The target is a thioredoxin domain-containing protein from Lactobacillaceae.

Target sequence: MEFYQPSKHTDAQLQAAIQDHPKVIVFLQADWCGDCKAIKPFVKELRQLAEQKGAFWIDADRDANIEFAKEQGLRGIPAFILFDQGQQKAHIGNGERLAPQAVQAWLAQEL

Starting minibinder: SYDPREVFKRWWEKNKDLPDEELEREFEKFLRESEREMRRRGMSEEEIELNLYMMRNFFVLYKAIKRNQ

Computed backbone of the complex, before any changes:
């Protein structure tokens, strides 16, 4: 079965995206993360929903982007983080399994 | 092999413009037919349950995507 394959980015690329777009969704995950694997079958569709609502989507890796991840103050992965005008406004995910419906509802609420 | 996303997407493209009540009935029929096919292929109960779970979630998400168009 086909899984969503997150793109790789440097911390500088993440920060540039956050500064250059009015609304940004960062998907923070890792390949070793079982709860991340559980949501990945649905991330293509979740991304499409976010983009329909005008958000710029960018993937982040908890290990490759460890300094970025530390700065966000999150309790775990997977996480979806909304930046509004360059500032973290909201997130969903605290290191527990996320249902795709919960992420869809969160996107509808926050975007 | 069996790909629940592609199986769902083919069904969705044929049925997405049905009225809501008919779309729901056709989706439940699609799940029953898909379960029979997966059993015919000899898939495990665990794999069948996972694939049906995924197709139910795709239905929710694809309806949301269409609604926002």
């Amino acid at each position: 079965m086909e899984f969503y394959q997150p793109s790789k980015h440097t911390d500088a690329q993440l920060q540039a995206a956050i500064q250059d777009h009015p609304k940004v969704i960062v998907f923070l995950q890792a390949d070793w993360c079982g709860d991340c694997k559980a949501i990945k079958p649905f991330v293509k569709e979740l991304r499409q929903l976010a983009e329909q609502k005008g958000a710029f989507w960018i993937d982040a890796d908890r290990d490759a982007n460890i300094e970025f991840a530390k700065e966000q103050g999150l309790r775990g992965i997977p996480a979806f983080i909304l930046f509004d005008q360059g500032q973290q406004k909201a997130h969903i995910g605290n290191g527990e399994r996320l249902a795709p419906q919960a992420v869809q509802a969160w996107l509808a609420q926050e975007l | 092999s069996y790909d629940p996303r592609e199986v769902f997407k083919r069904w969705w493209e044929k049925n997405k413009d049905l009225p809501d009540e008919e779309l729901e009935r056709e989706f439940e029929k699609f799940l029953r037919e898909s379960e029979r096919e997966m059993r015919r292929r000899g898939m495990s109960e665990e794999e069948i349950e996972l694939n049906l779970y995924m197709m139910r979630n795709f239905f929710v998400l694809y309806k949301a995507i269409k609604r926002n168009q």

All structures and effects on binding described here come from computational prediction, not from laboratory measurement.

## Round 1: M54L

Met54, on the binder's third helix, rests against the target's Met1, Pro41 and Phe42. With leucine in its place, predicted binding is about the same, so the starting design remains the current lead. Leucine touches the same residues, which suggests that either nonpolar side chain can cover this greasy patch.

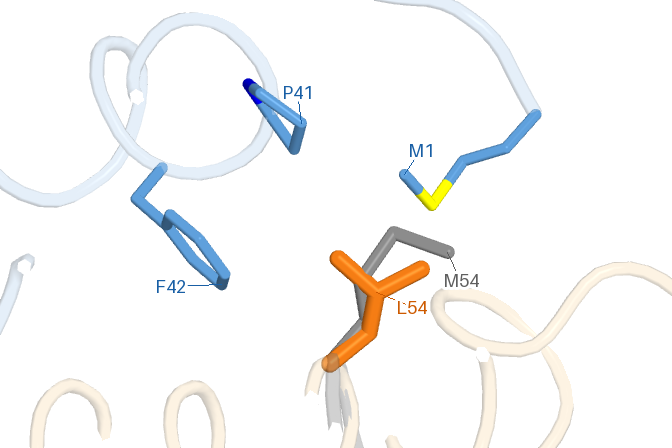
M54L, with the old side chain in gray, the new one in orange, and target residues Met1, Pro41 and Phe42 in blue. Dashes in these pictures mark polar contacts in a single prediction; the text counts only contacts that most of the models share.

## Round 2: I65H

Further along that helix, Ile65 lies against the target's Glu45, Gln48 and Leu49, and its backbone hydrogen-bonds to Gln52. Histidine comes out behind in the prediction. It keeps these neighbors and bonds to the Glu45 backbone, while binder Asn68 gains a hydrogen bond to Gln52 and binder Tyr62 loses its bond to Glu45. A flat, polar ring probably suits the surface around Leu49 less well than a branched hydrocarbon.

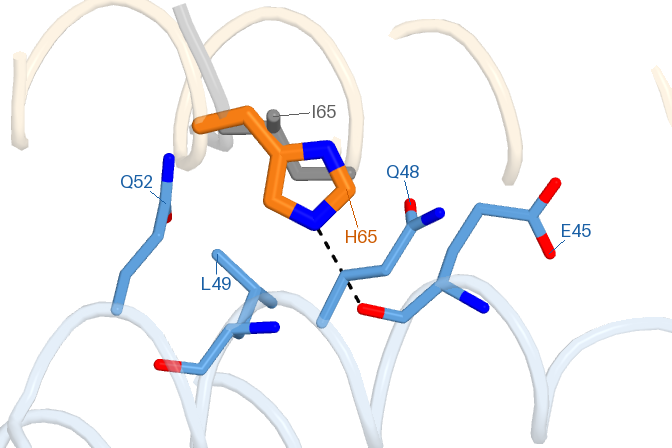
I65H beside target residues Glu45, Gln48, Leu49 and Gln52.

## Round 3: L61Y

Leu61, in the middle of the binder's third helix, sits among the target's Phe42, Glu45 and Gln104. The predicted effect of tyrosine is strongly negative. No reliable bound arrangement emerges, so there are no new contacts to read, but the ring may be too bulky for the site.

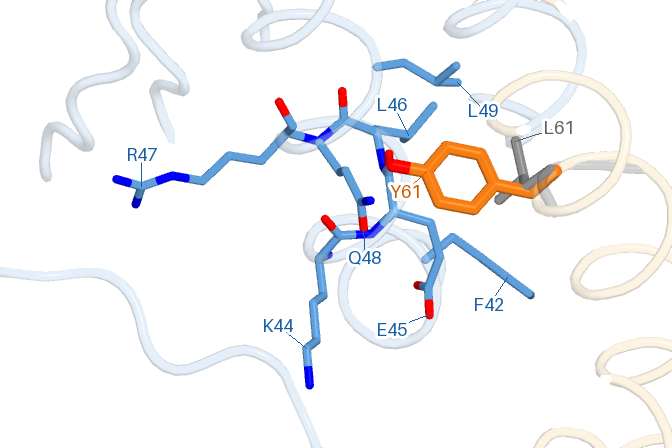
L61Y overlaid on the earlier design's pose, near target residues Phe42, Glu45, Leu46 and Leu49.

## Round 4: L61E

Glutamate now replaces the same leucine, next to the target's Phe42, Glu45 and Gln104. This variant is predicted to bind far more weakly, and its position on the target is uncertain. Burying a charge is generally costly, and the nearby Glu45 could add repulsion.

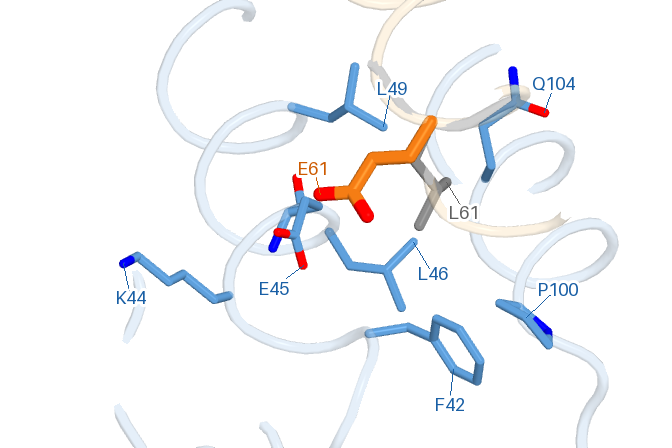
L61E overlaid on the earlier design's pose, with target residues Phe42, Glu45, Leu46 and Gln104.

## Round 5: Y62H

The binder's Tyr62 leans on target Glu45 and hydrogen-bonds to it. Histidine leaves the prediction essentially level and is not adopted. It preserves both interactions, although binder Val60 loses touch with target Gln101. Either ring seems adequate here.

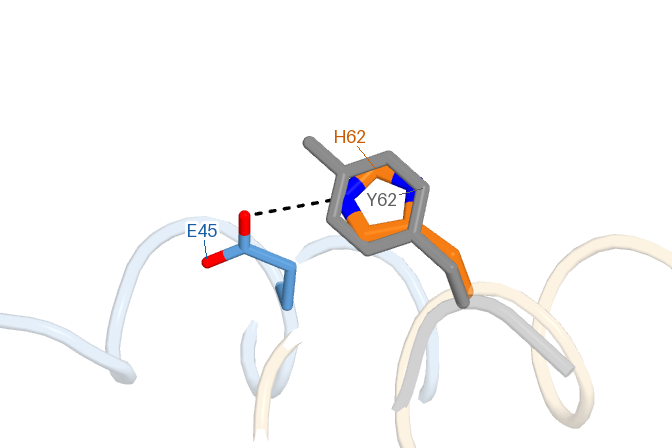
Y62H next to target residue Glu45.

## Round 6: N68S

Asn68, in the binder's tail, only grazes the target's Leu49, Gln52 and Lys53. Serine has a negative predicted effect. It hydrogen-bonds to target Gln104, and contacts change well away from the replacement. Binder Arg5, Met54 and Leu61 pick up the target's Lys44, Phe3 and Pro100, respectively, but binder Tyr53 and Met54 leave Phe42, and binder Asn57 leaves Pro100. The binder appears to shift, and poorer coverage of Phe42 may outweigh the new bond.

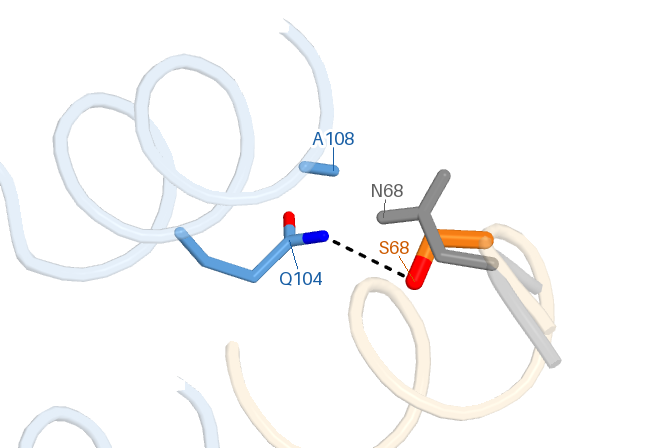
N68S with the earlier binder overlaid on the new pose, showing target residues Gln104 and Ala108.

## Round 7: K66Y

Lys66, near the end of the binder's third helix, has no consistent contact with the target. With tyrosine there, the design is predicted to bind more tightly and becomes the current lead. Tyr66 hydrogen-bonds to target Gln48, while the bond between binder Tyr62 and target Glu45 disappears. The stiffer side chain may hold a polar group at the edge of the interface more steadily than flexible lysine can.

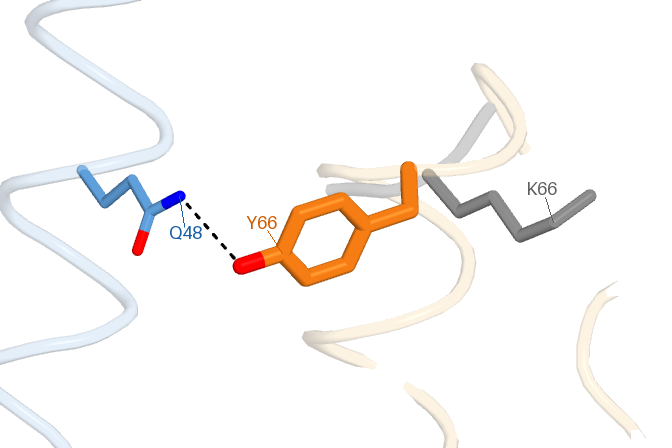
K66Y next to target residue Gln48.

## Round 8: L61M

In the current lead, Leu61 touches the target's Phe42, Glu45, Leu46 and Gln104. Methionine comes out far behind in the prediction. It retains all but Gln104, and binder Ala64 parts from target Leu49. Binder Arg5 gains a bond to the backbone of target Glu2, while binder Lys9 approaches the like-charged target Lys44. Since methionine is also nonpolar, leucine's branched shape probably matters.

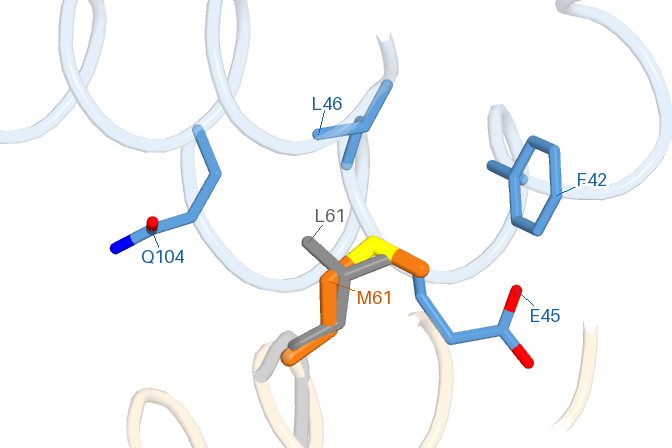
L61M among target residues Phe42, Glu45, Leu46 and Gln104.

## Round 9: R5L

Arg5, on the binder's first helix, touches the target's Met1, hydrogen-bonds to the Pro41 backbone and forms a salt bridge with Glu45. Leucine makes little difference to predicted binding, and the current lead stands. Leu5 keeps only the Met1 contact, which binder Pro4 loses. Arginine's polar interactions may bring little net benefit because water competes for the same groups.

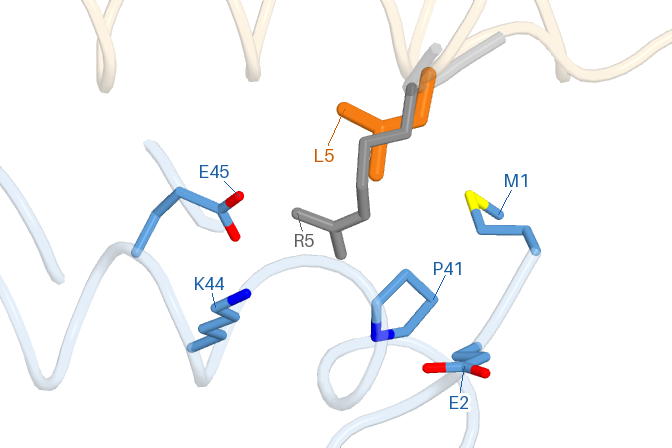
R5L with target residues Met1, Pro41 and Glu45.

## Round 10: L61E

Glutamate again replaces Leu61, neighbor of the target's Phe42, Glu45, Leu46 and Gln104, this time in a binder carrying Tyr66. The predicted effect is sharply negative. As before, the binder cannot be placed with confidence, consistent with a site that tolerates a buried negative charge poorly.

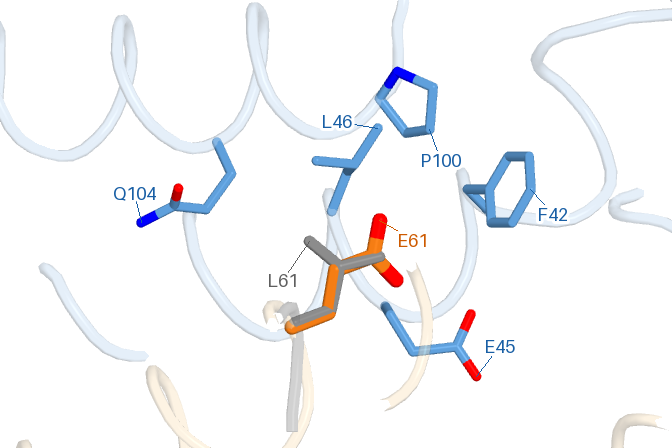
L61E overlaid on the earlier design's pose, near target residues Phe42, Glu45, Leu46 and Gln104.

## Round 11: L61F

Phenylalanine takes the place of Leu61, against the target's Phe42, Glu45, Leu46 and Gln104. Binding is predicted to be much weaker, and no dependable complex results. This ring lacks tyrosine's hydroxyl yet fares similarly, pointing to bulk and flat shape as the likely problem for both.

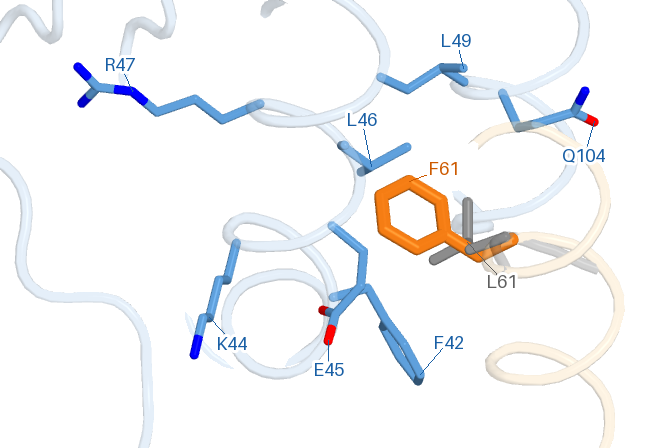
L61F overlaid on the earlier design's pose, with target residues Phe42, Glu45, Leu46 and Leu49.

## Round 12: I65V

Ile65, whose side chain meets the target's Glu45, Gln48 and Leu49, is shortened to valine. The variant falls behind in the prediction. Valine keeps Gln48, Leu49 and the backbone bond to target Gln52, but no longer reaches Glu45. Isoleucine's extra carbon apparently fills useful space.

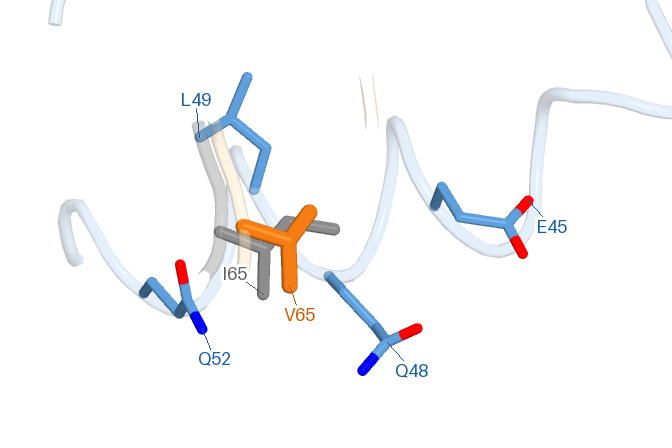
I65V beside target residues Glu45, Gln48, Leu49 and Gln52.

## Round 13: I65S

Serine replaces the same isoleucine, over the target's Glu45, Gln48 and Leu49. Here the predicted effect is large and negative. Ser65 hydrogen-bonds to target Gln52, and binder Arg5 to the backbone of target Glu2, but isoleucine's packing is gone, as is the bond from binder Tyr66 to Gln48. Taken with histidine and valine, this suggests that the position needs nonpolar bulk more than hydrogen bonds.

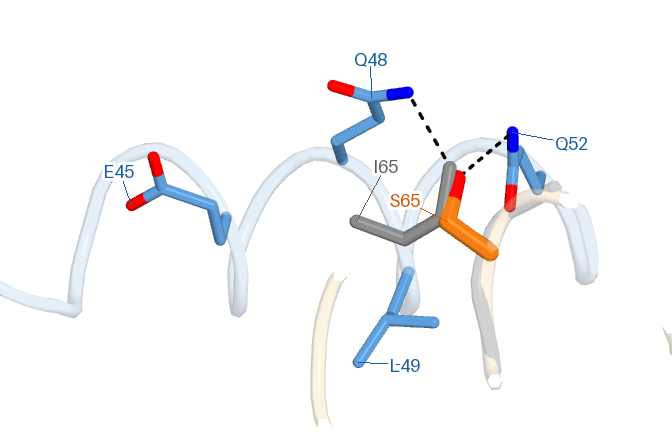
I65S with target residues Glu45, Gln48, Leu49 and Gln52.

## Round 14: N57Y

Asn57, on the binder's third helix, contacts the target's Phe42 and Pro100. The tyrosine variant is predicted to bind more weakly. It keeps both neighbors and adds target Gln101, while binder Arg5 bonds to the backbone of target Glu2. These gains do not explain the result, though a large ring might hinder close approach of the helix.

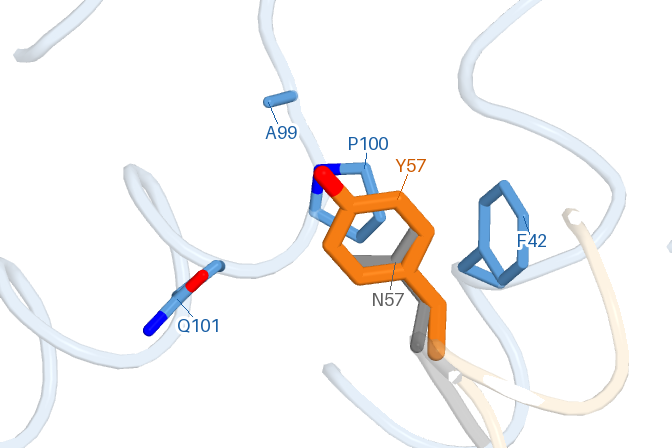
N57Y near target residues Phe42, Pro100 and Gln101.

## Round 15: L61V

Leu61, in contact with the target's Phe42, Glu45, Leu46 and Gln104, becomes valine. It comes out behind in the prediction, though by less than the earlier replacements here. Valine holds Glu45 and Leu46 but loses Phe42 and Gln104, and binder Arg5 again bonds to the backbone of target Glu2. Underfilling this site seems less costly than introducing a charge or a longer, differently shaped side chain.

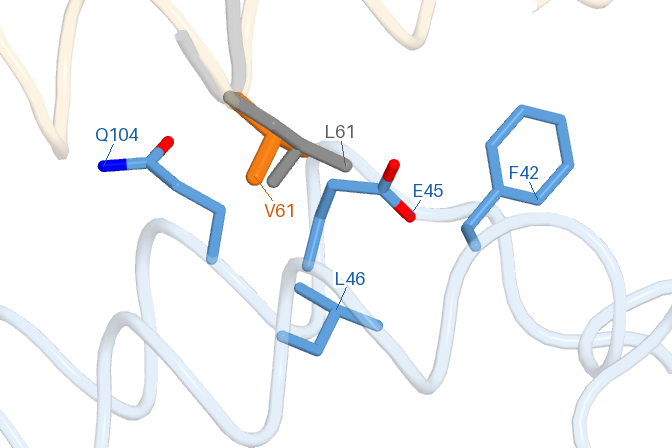
L61V among target residues Phe42, Glu45, Leu46 and Gln104.

## Round 16: Y53W

The binder's Tyr53, on the third helix, rests on target Phe42. For tryptophan, the predicted effect is negative. The larger ring retains Phe42 and also reaches target Pro100, so the contacts offer no clear explanation.

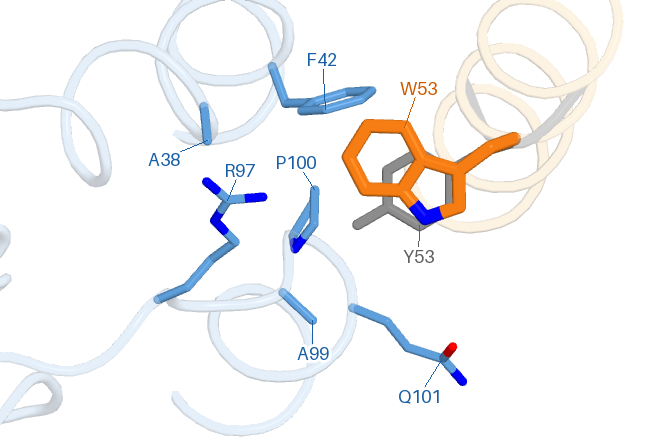
Y53W with target residues including Phe42 and Pro100.

## Round 17: F58W

Phe58, also on the binder's third helix, lies against the target's Met1, Phe42 and Glu45. Tryptophan comes out ahead in the prediction and joins Tyr66 in the current lead. It stays against Phe42 and Glu45 and hydrogen-bonds to the backbone of target Pro41.

Unlike phenylalanine, tryptophan has a ring NH, so it can satisfy a backbone carbonyl while still covering nonpolar surface. This probably outweighs the apparent costs: binder residues 3, 5 and 58 lose contact with Met1, binder Ala64 leaves target Gln104, and binder Lys9 nears target Lys44.

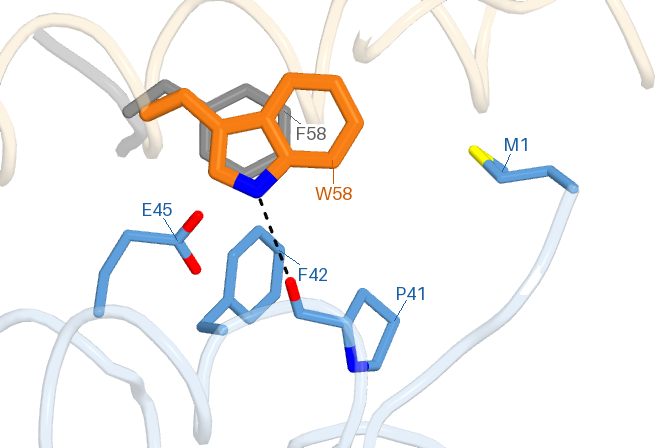
F58W beside target residues Met1, Pro41, Phe42 and Glu45.

## Round 18: N57G

Glycine removes the side chain of Asn57, which touches the target's Phe42 and Pro100. The design is predicted to bind more tightly and takes over as the current lead. Gly57 itself hardly meets the target, but binder Val60 now rests on the target's Gln101 and Gln104, and binder Asp3 regains target Met1. Although glycine usually destabilizes helices, removing bulk may let this one settle more snugly, which also fits the result for tyrosine.

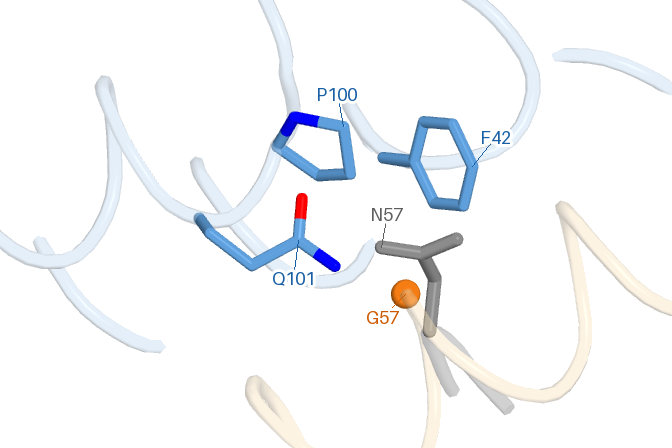
N57G near target residues Phe42, Pro100 and Gln101.

## The final design

The best design overall carries N57G+F58W+K66Y and comes out far ahead of the starting design in the prediction, with a confidently modelled interface.

Final sequence: SYDPREVFKRWWEKNKDLPDEELEREFEKFLRESEREMRRRGMSEEEIELNLYMMRGWFVLYKAIYRNQ

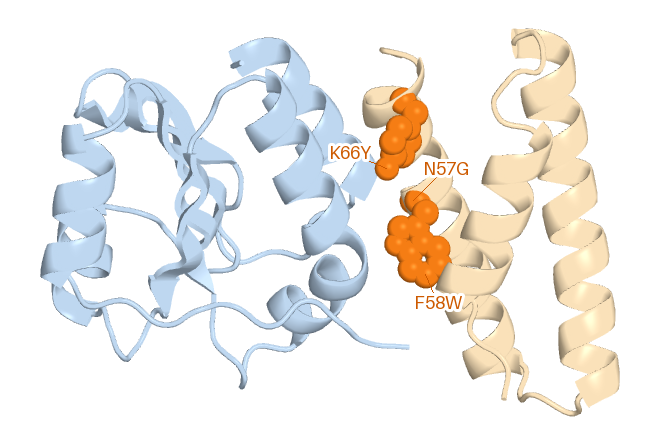
The whole final complex, with the target in pale blue, the binder in pale orange, and the side chains that differ from the start as orange spheres.

## What this target wants

The predictions favor a binder helix that lays closely fitting nonpolar side chains along the target's Phe42, Glu45, Leu46 and Leu49. Binder position 61 is the most demanding of those tested, preferring leucine to valine and, by a wide margin, to methionine, glutamate, phenylalanine or tyrosine. Position 65 prefers isoleucine to smaller or polar residues.

Around this core, the predictions favor aromatic side chains that also hydrogen-bond: Trp58 to the target's Pro41 backbone and Tyr66 to its Gln48. Binder position 57 does best with glycine, apparently helping Val60 reach the target. Binder positions 5, 54 and 62 each tolerate the alternative tried.

The predictions argue against larger side chains at binder positions 53 and 57, against serine at 68, and more generally against trading nonpolar packing for a new hydrogen bond.